# Reading a nanobody interface on a PIN domain protein

A helical glutamine, touched by three of the starting nanobody's side chains, stands out in this site on a PIN domain protein from Actinomycetes. Hydrophobic residues surround it, and an acidic patch lies nearby.

Target sequence: MTQLPLFDTSALLAFIYEEPGADHVEQHLSDGGMISAVNWSELGQKILHQNLGWANISQQLKAVGLIVQPVTEEDAEVAALLWEAGDGLSIADRLCLSMGQRLGVPIITADKAWAKFPGVTVIR

Starting nanobody: QLQLVESGGGLVQAGGSLRLSCTASGSLKYMGWFRQGPGKEREFVAVIRTSTGKTYYVDSVKGRFTISRDNAKNTLYLQMNSLKSEDTAVYYCAAYPGLSGMRAYWGKGTRVTVSS

The predicted pose of the binder on its target:
């Protein structure tokens, strides 16, 4: 059975900029994929800062198969438990990890530091 | 430089159909259509990923518009059915390597006017 993966912001940036791993991300998205609302906001902030046309990029991501998922109280509580001083994980990172755990789905990221977490695939 | 030339625009009544064509001198990873309505920014309509042939549409046109490509003629099509007044726009053919829009090529556009 195919589960819909959960993408973090770095994976989608790799896809948008055609970085190494972009084709891997596109394949997953064309079968359907998810992003937390917090990672969606982080992605939007970065695209708006770069003045690349967020409206068109977001519409194309949704058209390719990306589904934005709400963050829950449970996600927030688990994300708080994941916090460790000096580990470099933002709140958005921890909410993505929390959501992936709650939904029982693979997480797709471009950040090699995430390889240590169960259920995470790092794209190249 | 990649050249794109659109044709097929015109005046059509609401509920009607038009077929747009775009002759291209080459291709990139994405070949697609954008449109710009009066007083609006250019917006995504439909795209083909050329390596897979998969097609993607903005929600407002799903079920009404069909993008297709004739590889032998290097021609991109947009079949527009059940046209609505909000579809009135200049339609642009585009070829682009990625969603950032960097290094995109654009046609000069073809005007579609949908009368109510």
């Amino acid at each position: 059975m195919t589960q819909l993966p959960l993408f973090d912001t770095s994976a989608l940036l790799a896809f948008i900029y055609e970085e190494p791993g972009a084709d891997h991300v596109e394949q997953h998205l064309s079968d359907g994929g998810m992003i937390s609302a917090v990672n969606w906001s982080e992605l939007g902030q970065k695209i708006l800062h770069q003045n690349l046309g967020w409206a068109n990029i977001s519409q194309q991501l949704k058209a390719v198969g990306l589904i934005v998922q709400p963050v829950t109280e449970e996600d927030a509580e688990v994300a708080a438990l994941l916090w460790e001083a000096g580990d470099g994980l933002s709140i958005a990172d921890r909410l993505c990890l929390s959501m992936g755990q709650r939904l029982g789905v693979p997480i797709i990221t471009a950040d090699k530091a995430w390889a240590k977490f169960p259920g995470v695939t790092v794209i190249r | 430089q990649l050249q794109l030339v659109e044709s097929g625009g015109g005046l059509v009544q609401a509920g009607g159909s038009l077929r747009l064509s775009c002759t291209a001198s080459g291709s990139l990873k994405y070949m697609g259509w954008f449109r710009q309505g009066p007083g609006k920014e250019r917006e995504f309509v439909a795209v083909i990923r050329t390596s897979t042939g998969k097609t993607y549409y903005v929600d407002s046109v799903k079920g009404r518009f069909t993008i297709s490509r004739d590889n032998a003629k290097n021609t991109l099509y947009l079949q527009m059915n059940s046209l609505k007044s909000e579809d009135t726009a200049v339609y642009y053919c585009a070829a682009y390597p990625g969603l950032s829009g960097m290094r995109a090529y654009w046609g000069k556009g073809t005007r579609v006017t949908v009368s109510s």

That glutamine is target Q60, and the acidic patch consists of target E18, D23 and E26. Numbering runs sequentially along each chain and follows no antibody scheme. All structures and binding effects here come from computation, not measurement. Each mutant is compared with the baseline, the best design so far, and a mutation is carried forward only where stated.

## 1. Y56F

Problem: Binder Y56, at the end of CDR2, rests against target A63 and V64. What happens when Y56F removes its hydroxyl?

Solution: Predicted affinity holds about steady. Phenylalanine keeps both contacts, which suggests that the hydroxyl adds little in this design.

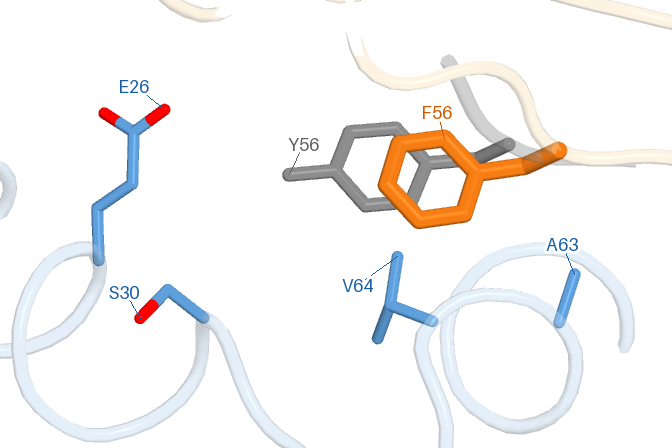
Y56F near target E26, S30, A63 and V64, with the old side chain gray, the new one orange and target residues blue. These views use one predicted model apiece and draw its polar contacts as dashes; some don't hold up in repeat predictions, and the text doesn't count them.

## 2. Y96T

Problem: In CDR3, binder Y96 lies against target Q60 and hydrogen-bonds to it. How does Y96T, with a hydroxyl on a shorter side chain, fare?

Solution: Predicted affinity falls sharply. Threonine makes no lasting contact with the target. Binder L99 loses its packing against target I16 and L61, and binder S100 loses its backbone hydrogen bond to I16. New contacts, from L99 to target Q60 and from binder M102 to target L52, do not compensate. The tyrosine probably both holds Q60 and positions the rest of CDR3.

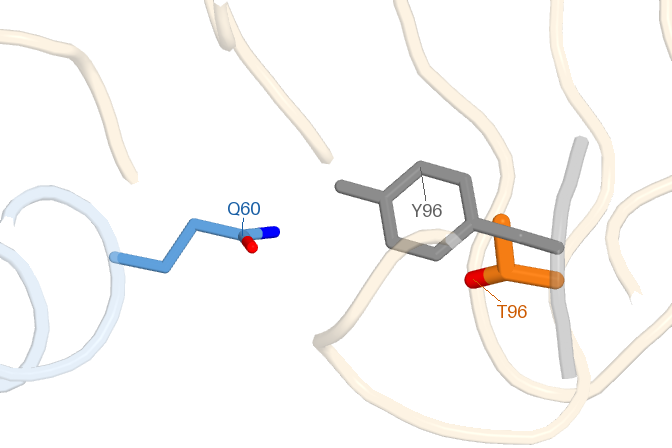
Y96T beside target Q60.

## 3. L99P

Problem: Binder L99, also in CDR3, nestles among target F15, I16, Q60 and L61. What does L99P do?

Solution: It lowers predicted affinity. Proline still touches F15 and I16 but misses Q60 and L61, while binder M102 picks up target L52. The compact ring seems unable to span this largely hydrophobic patch as leucine does.

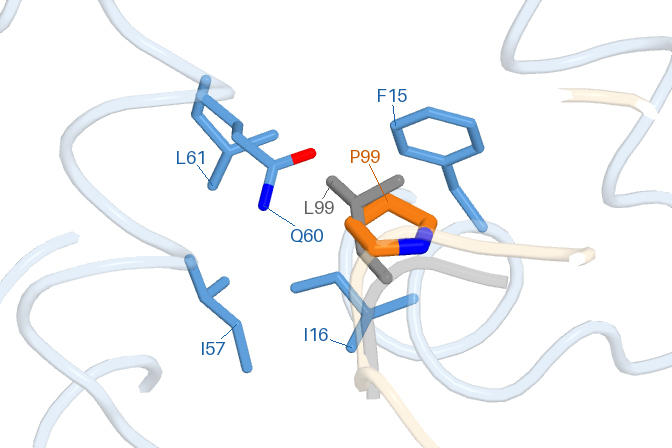
L99P among target F15, I16, I57, Q60 and L61.

## 4. K54G

Problem: Binder K54 in CDR2 touches target S30 and forms a hydrogen bond with it. What follows when K54G removes the side chain?

Solution: There is little change in predicted affinity. Glycine has no stable target contact, so the link to S30 appears dispensable, as exposed hydrogen bonds competing with water often are.

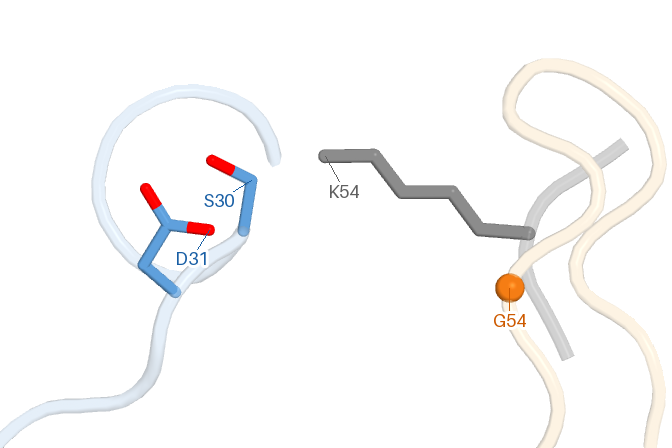
K54G near target S30 and D31.

## 5. L99K

Problem: The mutation L99K puts a long, charged side chain where the binder's leucine meets target F15, I16, Q60 and L61. How does the interface respond?

Solution: Predicted affinity drops steeply. The mutant cannot be placed reliably on the target, so its contacts are unknown. A likely cause is the cost of burying a charge among mostly nonpolar residues.

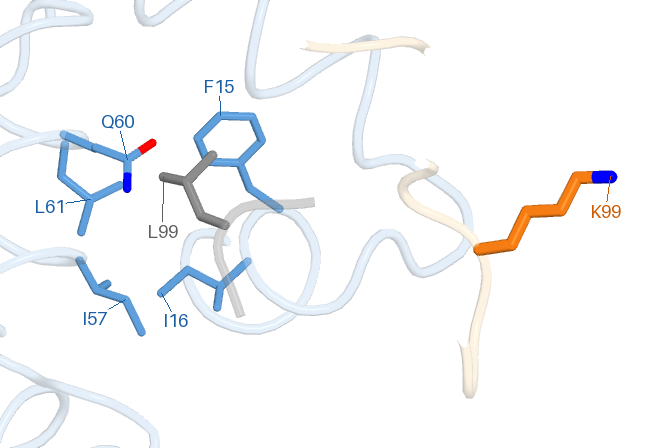
L99K laid onto the baseline pose, with target F15, I16, I57, Q60 and L61.

## 6. S100Q

Problem: Binder S100 in CDR3 sits against target I16 and Y17, sharing a backbone-to-backbone hydrogen bond with I16. What is the effect of the longer side chain in S100Q?

Solution: Predicted affinity falls. Glutamine only grazes target I16, Y17, L52 and I57, the backbone bond is gone, and binder M102 shifts from Y17 to L52. A small residue may be needed for the two backbones to approach closely.

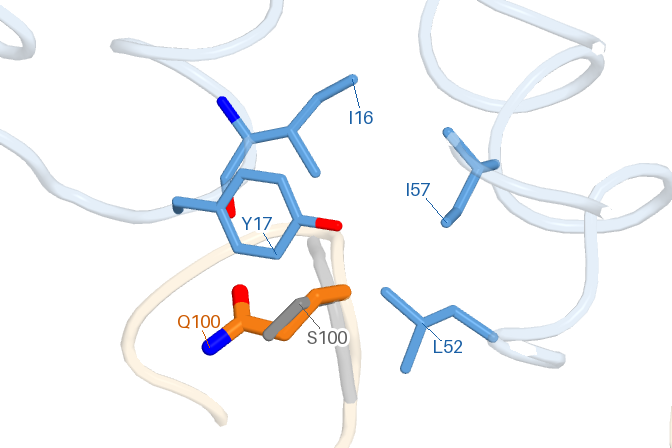
S100Q with target I16, Y17, L52 and I57.

## 7. Y30R

Problem: Binder Y30 in CDR1 makes only glancing contact with target F15 and E26. What comes of Y30R, which places a positive charge near the acidic patch?

Solution: The result is a large fall in predicted affinity. No dependable bound arrangement emerges, and the tyrosine's sparse contacts do not explain the loss. Its ring may support the shape of the binding loops.

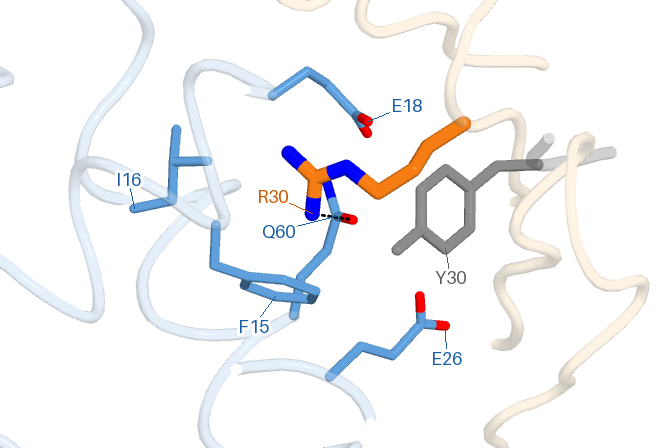
Y30R with target F15, I16, E18, E26 and Q60.

## 8. R49K

Problem: Binder R49 in CDR2 forms salt bridges with target D23 and E26 and leans on E26. Does R49K, which keeps the charge, make a difference?

Solution: Predicted affinity stays about level. Lysine retains the packing and salt bridge with E26 but lets go of D23. One positive charge paired with E26 appears sufficient here.

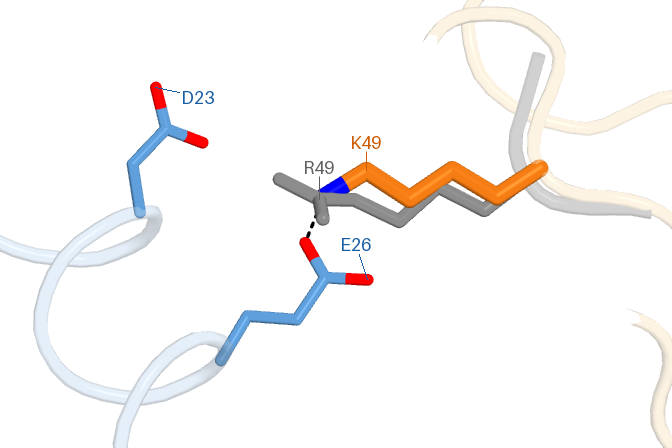
R49K beside target D23 and E26.

## 9. Y56T

Problem: The ring of binder Y56 covers target A63 and V64. What if Y56T substitutes a small, branched side chain?

Solution: This mutant loses predicted affinity. Threonine still reaches both residues, and binder L99 gains a backbone hydrogen bond with target I16. However, packing is lost between binder F44 and target A63, and between binder Y96 and target Q60. Since phenylalanine is tolerated, an aromatic ring probably helps seat these other residues.

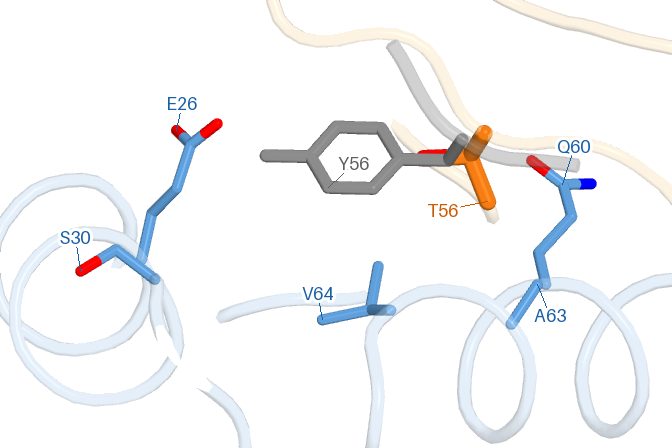
Y56T near target E26, S30, Q60, A63 and V64.

## 10. K29Y

Problem: Binder K29 in CDR1 makes salt bridges to target E18 and D23. How does trading charge for a ring, in K29Y, turn out?

Solution: Predicted affinity declines. Tyrosine merely brushes E18, and both salt bridges disappear. The acidic patch seems to favor a positive partner at this position.

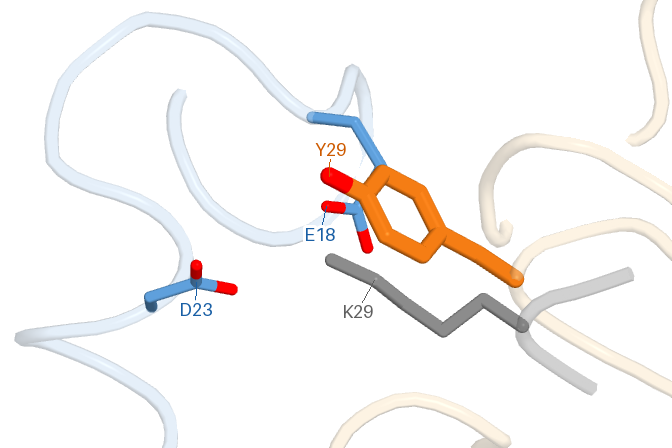
K29Y beside target E18 and D23.

## 11. M102I

Problem: Binder M102 in CDR3 lies against target Y17. What does the shorter, branched side chain of M102I bring?

Solution: Predicted affinity rises, and M102I joins the baseline. Isoleucine leaves Y17 and only lightly touches target L52, so direct contacts do not account for the gain. Its lower flexibility may help steady the loop.

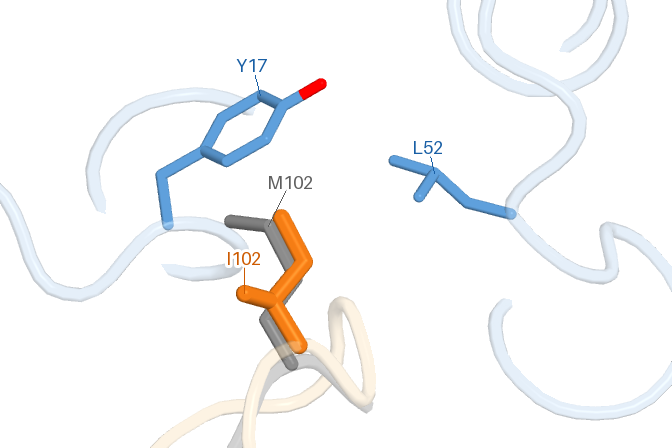
M102I with target Y17 and L52.

## 12. K54R

Problem: In the baseline carrying M102I, binder K54 scarcely reaches target S30. What changes with K54R?

Solution: Predicted affinity is essentially unmoved, so lysine stays. Arginine lies along target E26, Q27 and S30 and forms a salt bridge with E26, which also gains a hydrogen bond from binder Y56. The cost of ordering and desolvating a long side chain may cancel these additions.

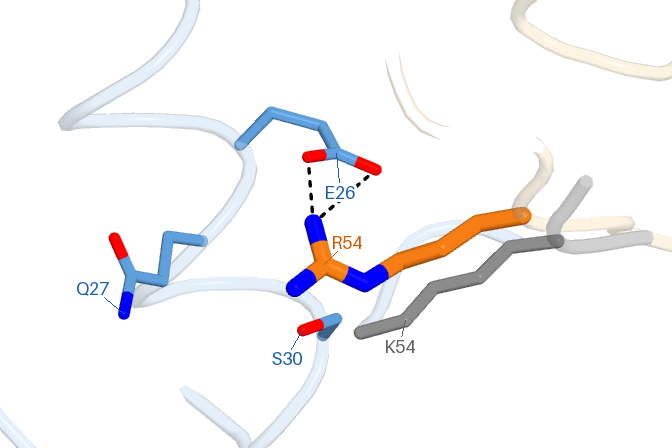
K54R near target E26, Q27 and S30.

## 13. G98S

Problem: Binder G98 in CDR3 skims target I16 and E18. What happens when G98S adds a small polar side chain?

Solution: The mutation raises predicted affinity and is carried forward with M102I. Serine hydrogen-bonds to the backbone of target I16 and fits against Y17 and E18. Binder Y30 now presses on target E18, and binder R49 on target F15 and D23, although binder L99 loses target L61. Serine plausibly fills a small gap while satisfying a backbone polar group.

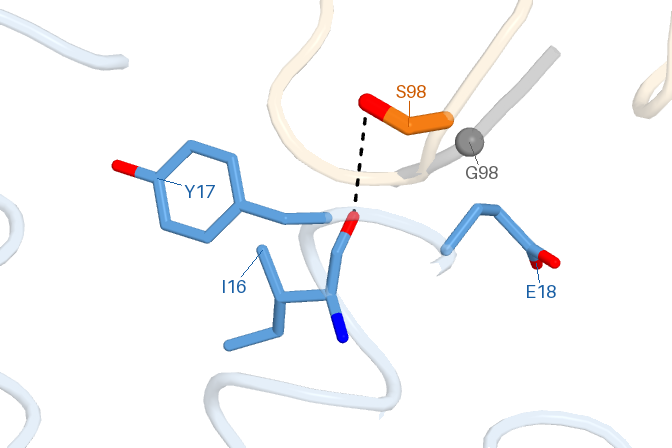
G98S with target I16, Y17 and E18.

## 14. Y56I

Problem: Binder Y56 now touches target E26, A63 and V64 and hydrogen-bonds to E26. How does the aliphatic replacement Y56I compare?

Solution: Predicted affinity goes down. Isoleucine contacts target Q60, A63 and V64 but not E26, and binder R49 loses its packing against target F15 and D23. Together with the phenylalanine and threonine mutants, this suggests that the ring's shape and reach matter more than hydrophobicity alone.

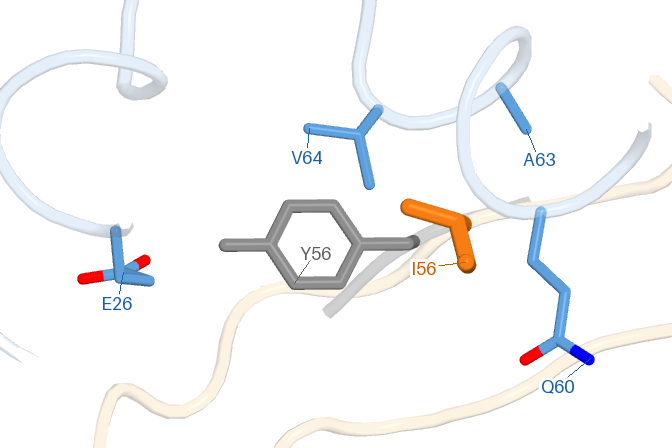
Y56I near target E26, Q60, A63 and V64.

## 15. K54E

Problem: In this baseline, binder K54 rests on target E26 and S30. What does reversing its charge with K54E do?

Solution: A fall in predicted affinity follows. Glutamate hardly touches E26, and a salt bridge gained between binder K29 and target D23 does not offset the change. Because glycine is tolerated in the starting design, repulsion from E26 is a likelier cause than the loss of lysine itself.

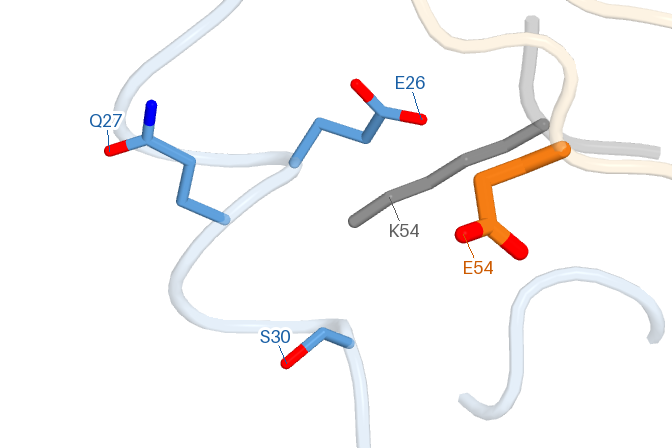
K54E near target E26, Q27 and S30.

## 16. K54R

Problem: With G98S in place and binder K54 against target E26 and S30, how does K54R fare?

Solution: Predicted affinity remains about the same, and the baseline keeps lysine. Arginine preserves both contacts and adds a hydrogen bond to S30, a link that again appears to be worth little.

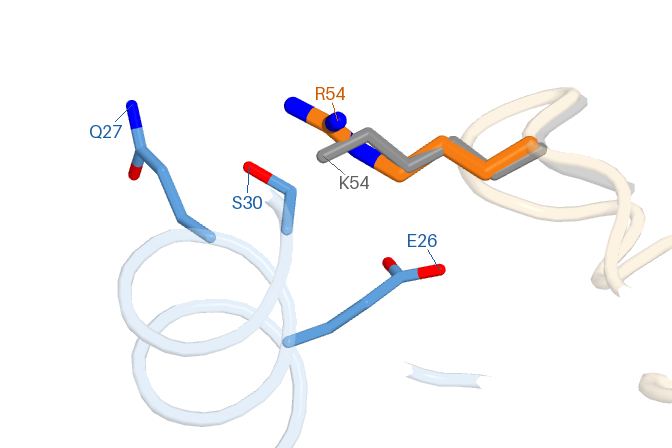
K54R alongside target E26, Q27 and S30.

## What this target wants from a binder

The highest-ranked design carries M102I and G98S, and its predicted affinity is far above that of the start.

Final nanobody: QLQLVESGGGLVQAGGSLRLSCTASGSLKYMGWFRQGPGKEREFVAVIRTSTGKTYYVDSVKGRFTISRDNAKNTLYLQMNSLKSEDTAVYYCAAYPSLSGIRAYWGKGTRVTVSS

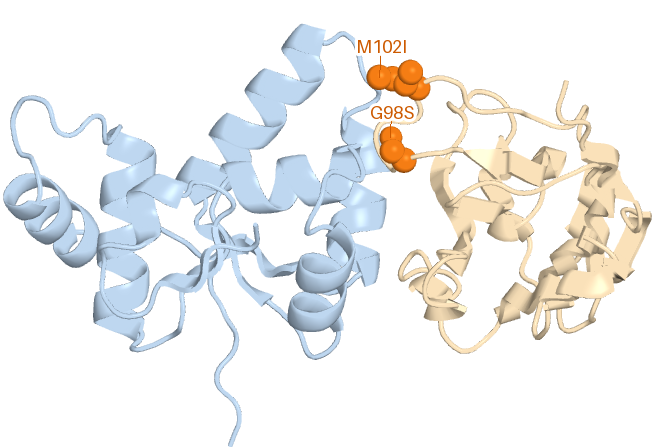
The whole final complex, with the target pale blue, the binder pale orange and the side chains of G98S and M102I as orange spheres.

The predictions favor a CDR3 fitted closely to target F15 through E18 and to Q60. On the binder, that means tyrosine at 96 to hold Q60, leucine at 99 for the hydrophobic patch, and small serines at 98 and 100 that hydrogen-bond with the backbone of target I16. Isoleucine is preferred to methionine at 102, for reasons the contacts leave open.

Around this core, the modelled interface favors an aromatic ring at binder 56 over target A63 and V64, and the existing tyrosine at binder 30. Positive residues face the acidic patch, with lysine at binder 29 and either arginine or lysine at 49. Binder 54 accepts glycine, lysine or arginine.

The changes to avoid most are threonine at binder 96, lysine at 99 and arginine at 30. Predicted affinity also falls with proline at 99, glutamine at 100, tyrosine at 29, a branched replacement for the ring at 56, or a negative charge at 54.